# An antibody Fv against a cupin domain

The target is a cupin type-2 domain-containing protein from an unclassified member of the Microgenomates group.

Target sequence (residues unprefixed below): MKLIHSKTIPFQTVNHVGSTVQKKVLIDKGIIPSLEKFSLATFKPGESAPSHVHTSMYEVYFVDQGLITFTVSSKKIELQKGDCLIIEPNEEHAAINTTQSPTHLIYLGIANG

Starting Fv (heavy chain H: and light chain L:, each numbered sequentially): VH: QVQLVQSGAEVKKPGSSVKVSCKASGGSIRNLVISWVRQAPGQGLEWMGWIWALFDATNYAQKFQGRVIITADESSNTAYMELNSLKSEDTAVYYCAKEPIKYFGAKSDDDDWQKYIWGQGTMVTVSS VL: DIVLTQTPLSLPVSLGDQASISCRSSQSLVDSDGINMLHWYLQKPGQSPKLLIYKASKRVSGVPDRFSGSGSGTDFTLKISRVEAEDLGVYFCSQTLRVFIMTFGAGTKLELK

A model of the two together, with the target as the first chain:
């Protein structure tokens, strides 16, 4: 059994010291087989995840609070609280929070296995 | 470097429509947030709406809701603003502008603010 | 709705003068990261507006250092330390606190006495 207290984990920079802190990694790779990442993410108003693709990973996005717009393989998908989106390997995707309130997501990356 | 080039001046009658184009170069219109802003003669600037073609997303100022349609054509790399049911008070210079984008987890959006540009403007005159 | 009020509406100057332009917002322009989302444009006769200062105090590359922006919250100031002929035109403040929505002040005309 492993217990992780979210309140004790700081939000971390995505890729560099001085970056905006918007992500909490609760479980990193190497802890649970095939789980690449389990994290909390906050999309501030107007923030966008740029278009990208993963060839060997599933991604799961669960909306805990707020609204968010995805494009997945050029199809627009709007998510609200309680919605769950599965992005399969090789699906190009991007996201934007076009609202005036923050959106809180739970994210899982799962290796294609 | 992104550049925005707009269509030429137009003269319209009240009750008709106008469609102004904004052609992007140096980058794909799909990845740009394009806003439309107008300026009546001797007056200030008034935001009308924006489009982000990547997300098929638009938003319109309440004043123009129901009269304005903003679209993008990725094949011609061009955004359009159509204003319907024209009135004399719609006489203005219409501008398109590329808005800065803040990316999730990015260190800064300062580079995008440094590249904030406007089209040259399109004069639309509405007269009887 | 956010209202921006510029003063003065007309500012007659001699070349070499210091100029100061005020912009007051009906509500705070500080975003969730503590950034003031207030910007300054110059529109020269016959031209489209050009961004000079963004986020209250940051100069666009190529803008001379005689231009400075200051202030926070609801009160902002643009200063020109020594006015040159190329600085004449109409100055607008603008806010983008609301996602991709732009609001403009009425403008301040900087003109020769």
């Amino acid at each position: 059994m492993k217990l992780i207290h979210s309140k004790t984990i700081p939000f971390q920079t995505v890729n560099h010291v001085g970056s905006t802190v918007q992500k909490k990694v609760l479980i990193d790779k190497g802890i649970i087989p095939s789980l690449e990442k389990f994290s909390l993410a906050t999309f501030k108003p107007g923030e966008s995840a740029p278009s990208h693709v993963h060839t060997s990973m599933y991604e799961v996005y669960f909306v805990d609070q707020g609204l968010i717009t995805f494009t997945v393989s050029s199809k627009k998908i709007e998510l609200q609280k309680g919605d769950c989106l599965i992005i399969e390997p090789n699906e190009e995707h991007a996201a934007i929070n076009t609202t005036q309130s923050p959106t809180h997501l739970i994210y899982l990356g799962i290796a294609n296995g | 470097q992104v550049q925005l080039v707009q269509s030429g001046a137009e003269v319209k009658k009240p009750g008709s429509s106008v469609k102004v184009s904004c052609k992007a170069s140096g980058g794909s219109i799909r990845n740009l947030v394009i806003s439309w802003v107008r300026q009546a003669p001797g007056q200030g600037l008034e935001w009308m709406g924006w489009i982000w073609a990547l997300f098929d997303a638009t938003n319109y100022a309440q004043k123009f809701q129901g009269r304005v349609i903003i679209t993008a054509d990725e094949s011609s790399n061009t955004a359009y603003m159509e204003l319907n049911s024209l009135k004399s008070e719609d006489t203005a210079v219409y501008y398109c502008a590329k808005e800065p984008i803040k990316y999730f987890g990015a260190k800064s959006d300062d580079d995008d603010w440094q590249k904030y540009i406007w089209g040259q403007g399109t004069m639309v005159t509405v007269s009887s | 709705d956010i209202v921006l009020t510029q003063t003065p509406l007309s500012l007659p100057v001699s070349l070499g003068d210091q100029a100061s332009i005020s912009c007051r917002s009906s509500q705070s322009l500080v975003d969730s990261d503590g950034i003031n989302m207030l910007h300054w444009y110059l529109q020269k006769p016959g031209q489209s507006p050009k961004l000079l200062i963004y986020k209250a105090s940051k100069r666009v590359s190529g803008v001379p250092d005689r231009f400075s922006g200051s202030g926070s919250g609801t009160d902002f100031t643009l200063k020109i330390s020594r006015v040159e002929a190329e600085d004449l035109g109409v100055y607008f403040c603008s806010q983008t606190l609301r996602v991709f929505i732009m609001t403009f002040g009425a403008g301040t005309k900087l003109e020769l006495k």

Every structure and binding effect described here is a computed prediction, not a measurement.

## CDR-H3 and the loops around it

Q: What does H:K107P do to a lysine that only grazes target residues His16 to Ser19?

A: Predicted binding is essentially unchanged. The proline rests against Val14 without evident benefit, and the starting design remains the template, the best so far.

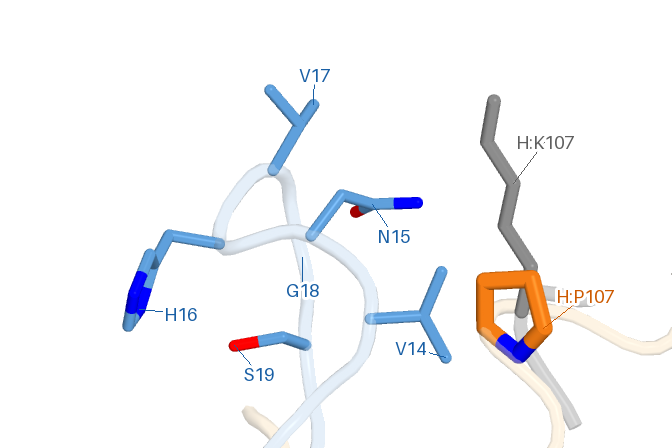
H:K107P near target Val14 to Ser19, with the old side chain gray, the new one orange and target residues blue. Each close-up shows one of several predicted models, with close polar atoms joined by dashes; the discussion ignores those that don't recur across predictions.

Q: What about H:F55Y + H:D56G + L:I101Y? H:Phe55 covers Thr69, Thr71 and Ala94 to Ile96, the H:Asp56 backbone hydrogen-bonds to Lys76, and L:Ile101 brushes Gln100.

A: The predicted effect is strongly negative, and no reliable pose emerges. A buried hydroxyl or a looser backbone might disturb CDR-H2, but there are no contacts to judge by.

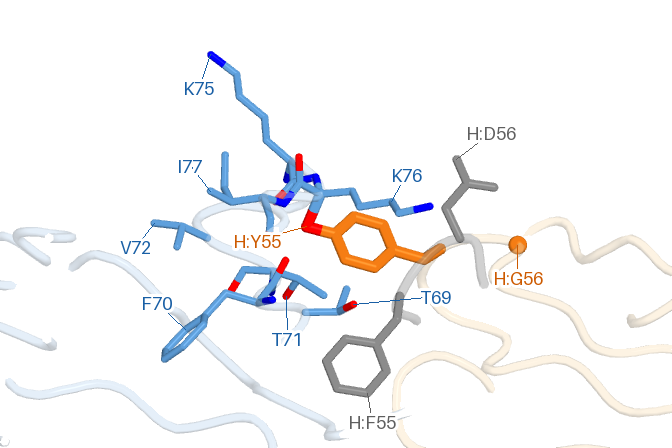
H:F55Y + H:D56G near target Thr69 to Val72 and Lys76.

Q: How does H:F104L + H:G105K + L:V99I fare? H:Phe104 lies against Gln22 and Ala41 to Phe43, and pairs backbones with Ser48. H:Gly105 hydrogen-bonds to Gln22, while L:Val99 touches Pro45, Gly46 and Thr98 and bonds through its backbone to Gln100.

A: Predicted affinity decreases sharply, and the binder's placement is again uncertain. Losing the ring or the glycine's flexibility could be responsible.

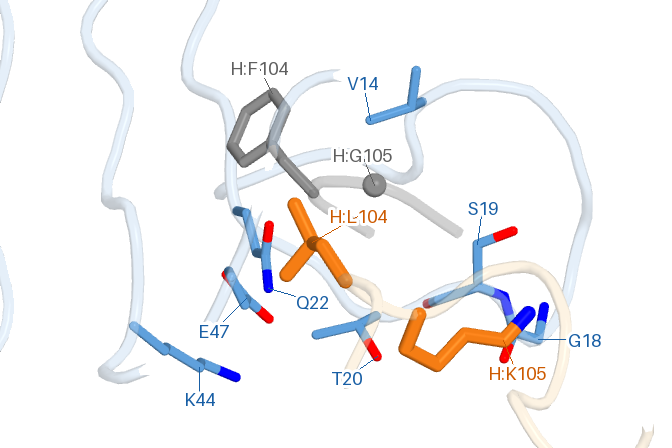
H:F104L + H:G105K laid onto the template's pose, near target Thr20, Gln22 and Glu47.

Q: What happens with H:F104H + H:D112E + H:Y116F + L:R98Q? Besides H:Phe104, only L:Arg98 has a lasting contact, with Gln100.

A: Predicted binding is stronger, and this design becomes the template. H:His104 keeps the Ser48 pairing and Phe43 contact, and hydrogen-bonds to Glu47 and the backbones of Gln22 and Thr42. L:Gln98 eases away from Gln100, L:Phe100 meets Ile96, and the other swaps stay off the target. A polar ring plausibly suits these polar partners, though the swaps share the credit.

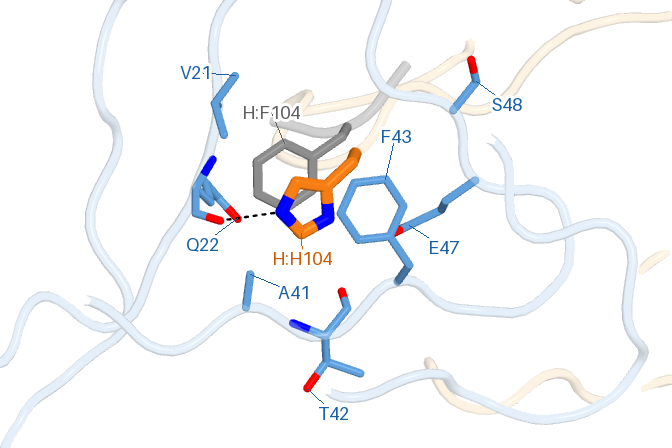
H:F104H among target Gln22, Thr42, Phe43, Glu47 and Ser48.

## CDR-H2 and the target's strands

Q: H:Trp52 leans on Ser48 and Ile96. What does H:W52F change?

A: Predicted affinity increases, so the swap is carried forward. H:Phe52 keeps Ile96 and gives up Ser48. The smaller ring may fit more easily beside the strand that CDR-H3 pairs with.

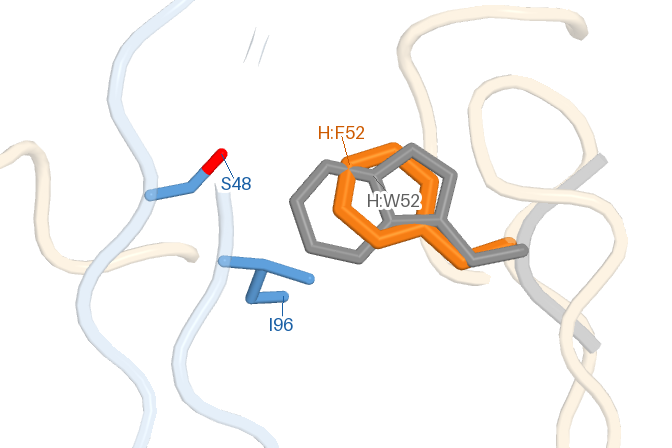
H:W52F beside target Ser48 and Ile96.

Q: What comes of H:K102Y + H:S108I + L:S32G + L:L97H? H:Lys102 lies along Glu47, pairs backbones with Ser48 and sits near the like-charged Lys44. H:Ser108 is off the target, L:Ser32 skims Lys44, and L:Leu97 skims Gln100.

A: Predicted binding is much weaker. H:Tyr102 keeps the backbone pairing but loses Glu47, L:Gly32 leaves Lys44, and the others change little. A positive charge beside Glu47 may be worth more than relief from Lys44.

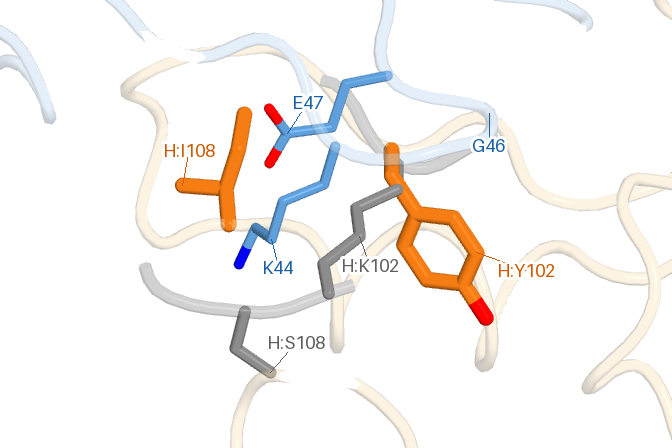
H:K102Y + H:S108I with target Lys44, Gly46 and Glu47.

Q: And H:R30P + H:F55L + L:D33Y? H:Arg30 grazes Ser74, H:Phe55 spans Thr69 to Thr71 and Ala94 to Ile96, and L:Asp33 forms a salt bridge with Lys44.

A: The predicted effect is heavily negative, with no trustworthy pose. Removing both a broad ring and a charge pair may cost too much, and proline could also strain CDR-H1.

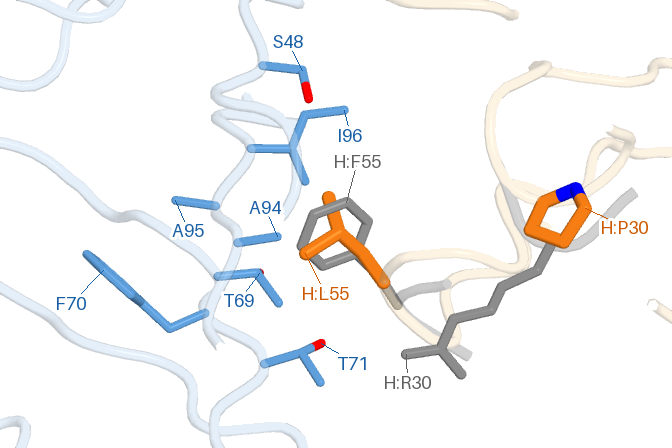
H:F55L + H:R30P near target Thr69 to Thr71 and Ala94 to Ile96.

Q: Where does H:L54T + H:F55V + H:Y103F + L:L97A lead? H:Leu54 sits on Thr71 and Ala94 beside H:Phe55, H:Tyr103 rests on Ser48 and Pro50, and L:Leu97 brushes Gln100.

A: Predicted affinity falls steeply. H:Thr54 hardly reaches the target, and H:Val55 loses Phe70 and Ala94 despite a new backbone bond to Thr71. The other swapped positions keep their contacts, so the shorter CDR-H2 side chains probably leave these strands poorly covered.

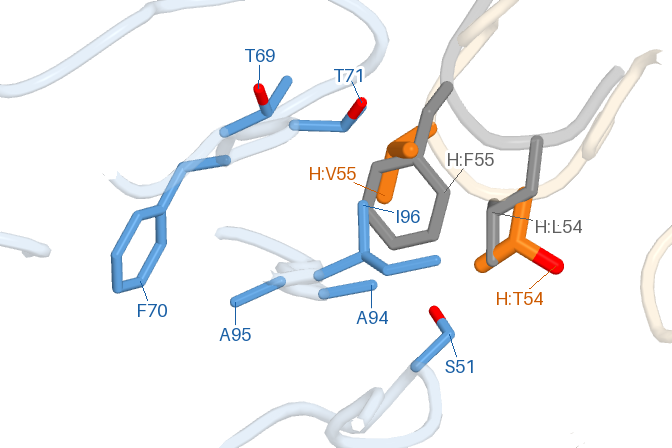
H:F55V + H:L54T over target Thr69 to Thr71 and Ala94 to Ile96.

Q: What is the effect of H:A57L + H:K107P + L:M37Q, at positions with no lasting hold on the target?

A: The predicted effect is positive, and all three swaps join the template. H:Leu57 reaches Thr69 and the other two stay clear, while L:Val99 lets go of Gln100. Since H:K107P was neutral alone earlier, wider nonpolar coverage by the leucine is a plausible cause, though not an isolated one.

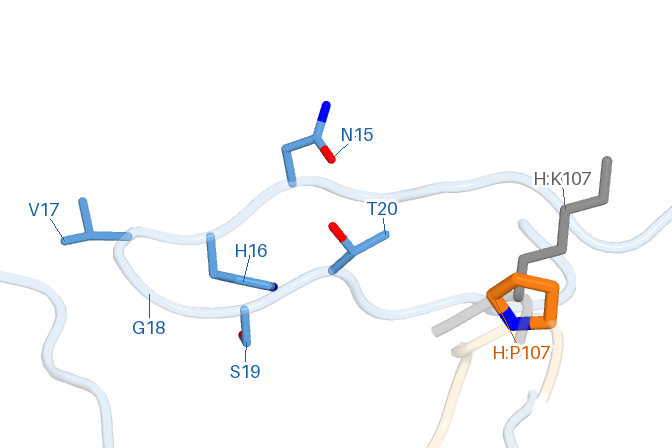
H:K107P near target Asn15 to Thr20.

## Around target Glu47 and Ser48

Q: What follows from H:H104F + H:G105P + L:F100Y? H:His104 touches Phe43 and bonds to Thr42, Glu47 and Ser48, H:Gly105 skims Thr20 to Gln22, and L:Phe100 meets Ile96.

A: Predicted binding weakens greatly. H:Phe104 trades side-chain hydrogen bonds for packing, H:Pro105 shifts toward Val14, and L:Tyr100 leaves Ile96 to bond with the Gly46 backbone. H:Arg30 gains a salt bridge to Glu92, but CDR-H2 loses Thr69 and Phe70. The rigid proline or the added hydroxyl may be displacing the binder.

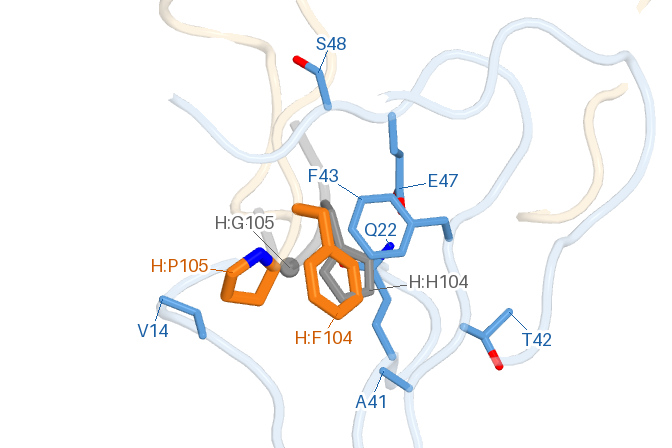
H:H104F + H:G105P near target Val14, Gln22, Phe43 and Glu47.

Q: How about H:R30Y + H:K102H + L:D33Q, where the old residues graze Ser74, flank Glu47 and Ser48, and salt-bridge Lys44, respectively?

A: Predicted affinity decreases. H:Tyr30 leaves the target, H:His102 keeps the lysine's contacts, and L:Gln33 touches Lys44 without a salt bridge. Lost charge complementarity is a likely reason.

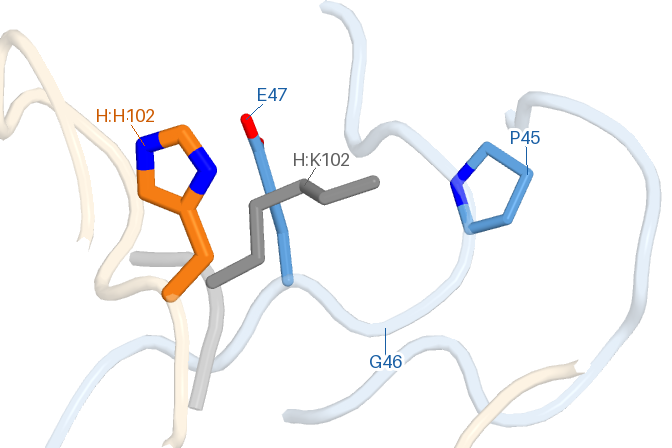
H:K102H beside target Pro45, Gly46 and Glu47.

Q: What does H:F52L + H:L54I + H:D56T + H:K102E do? The old residues engage, in order, Ile96, Thr71 and Ala94, Lys76, and Glu47 and Ser48.

A: Much weaker binding is predicted. All three CDR-H2 contacts fade to a light touch, and H:Glu102 keeps only the Ser48 pairing, probably repelled by Glu47. L:Val99 regains Gln100 and H:Trp50 reaches Thr98, without making up the loss.

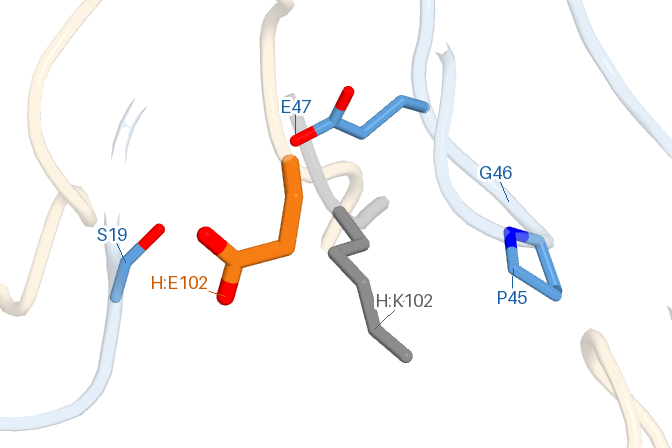
H:K102E near target Pro45, Gly46 and Glu47.

Q: What results from H:K102R + H:G105W + L:S32I + L:L97R? H:Lys102 holds Glu47 and Ser48, while the others lightly touch Thr20 to Gln22, Lys44 and Gln100, respectively.

A: The predicted effect is negative. H:Arg102 adds a bond to the Pro45 backbone, H:Trp105 meets Val21 and Pro50, L:Ile32 meets Lys44 and Pro102, and L:Arg97 stays marginal. However, H:Leu54 loses Thr71, and H:Phe55 loses Thr69 and Phe70. The added bulk may lever CDR-H2 out of place.

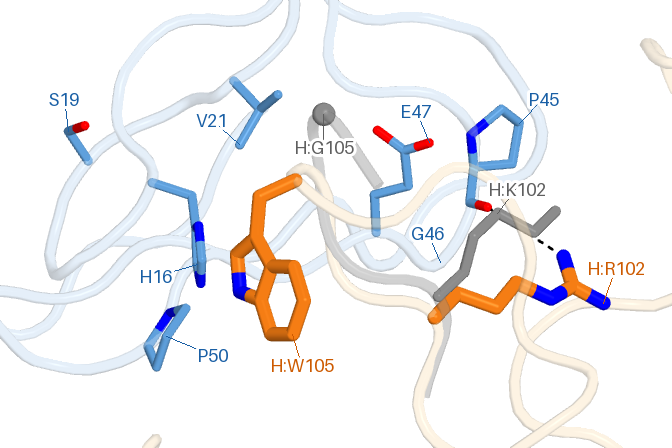
H:K102R + H:G105W near target Val21, Pro45, Glu47 and Pro50.

Q: And H:R30S + H:F55V + H:H104S + L:Q98M? H:Phe55 covers the Thr69 and Ile96 strands, H:His104 sits at Thr42, Phe43 and Glu47, H:Arg30 brushes Ser74, and L:Gln98 brushes Gln100.

A: Predicted affinity decreases by a wide margin. H:Val55 retains only Ile96, and H:Ser104 finds hydrogen bonds at Thr20 and Gln22 but loses Thr42 and Phe43. H:Ser30 is off the target, and L:Met98 settles against Gln100. The new contacts apparently cannot replace the two rings.

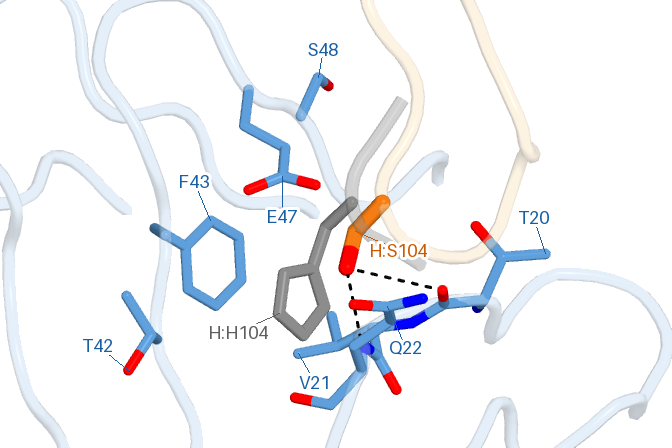
H:H104S among target Thr20 to Gln22, Phe43 and Glu47.

Q: What does H:H104F + H:A106D + L:V60F bring? H:His104 bonds to Thr42, Glu47 and Ser48, H:Ala106 grazes Thr20, and L:Val60 is away from the target.

A: Predicted binding stays about level, and the template is kept. H:Phe104 lies against Gln22 and Ala41 to Phe43 with the Ser48 pairing intact, H:Asp106 skims Gln22, and L:Phe60 makes no lasting contact. Either ring seems to serve, so histidine may not explain the earlier gain, nor phenylalanine the loss that came with H:G105P + L:F100Y.

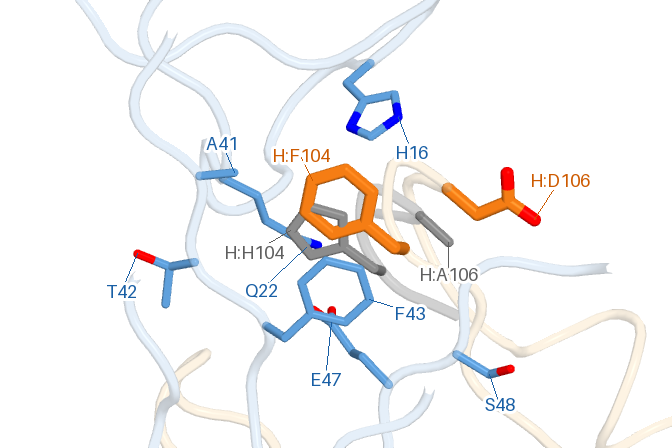
H:H104F + H:A106D near target Gln22, Ala41 to Phe43 and Ser48.

## The whole interface

The best design carries H:W52F + H:A57L + H:F104H + H:K107P + H:D112E + H:Y116F + L:M37Q + L:R98Q. Its predicted binding is far stronger than that of the start, and its interface is modelled with confidence.

Final sequence: VH: QVQLVQSGAEVKKPGSSVKVSCKASGGSIRNLVISWVRQAPGQGLEWMGWIFALFDLTNYAQKFQGRVIITADESSNTAYMELNSLKSEDTAVYYCAKEPIKYHGAPSDDDEWQKFIWGQGTMVTVSS VL: DIVLTQTPLSLPVSLGDQASISCRSSQSLVDSDGINQLHWYLQKPGQSPKLLIYKASKRVSGVPDRFSGSGSGTDFTLKISRVEAEDLGVYFCSQTLQVFIMTFGAGTKLELK

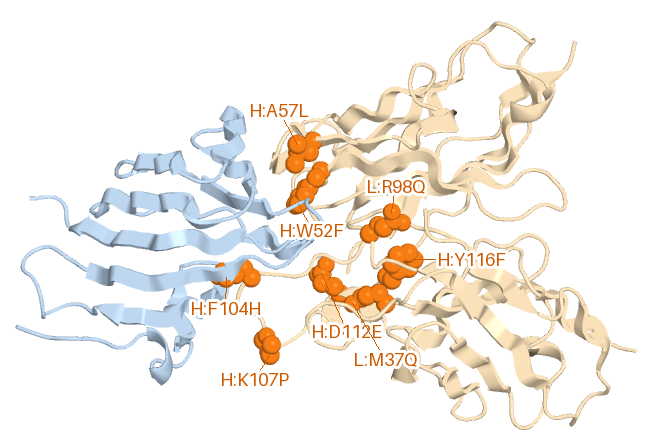
The final complex, with the target pale blue, the binder pale orange and side chains that differ from the start as orange spheres.

The predictions favor broad nonpolar coverage of target Thr69 to Thr71 and Ala94 to Ile96 by H:Phe55, flanked by H:Leu54, H:Leu57 and L:Phe100. At H:52 they prefer phenylalanine to tryptophan, the only gain traced to a single swap. In CDR-H3 they favor backbone pairing with Ser48, H:Lys102 beside Glu47, H:Tyr103 against Pro50, and a histidine or phenylalanine ring at H:104. L:Asp33 complements Lys44, L:Val99 covers Pro45 and Gly46, and the H:Asp56 backbone holds Lys76.

They disfavor replacing H:Phe55 or H:Gly105, putting a non-aromatic side chain at H:104, and giving up H:Lys102 or L:Asp33, though each warning rests on combined swaps. Extra contacts at the edges do not appear to pay when CDR-H2 loses its hold.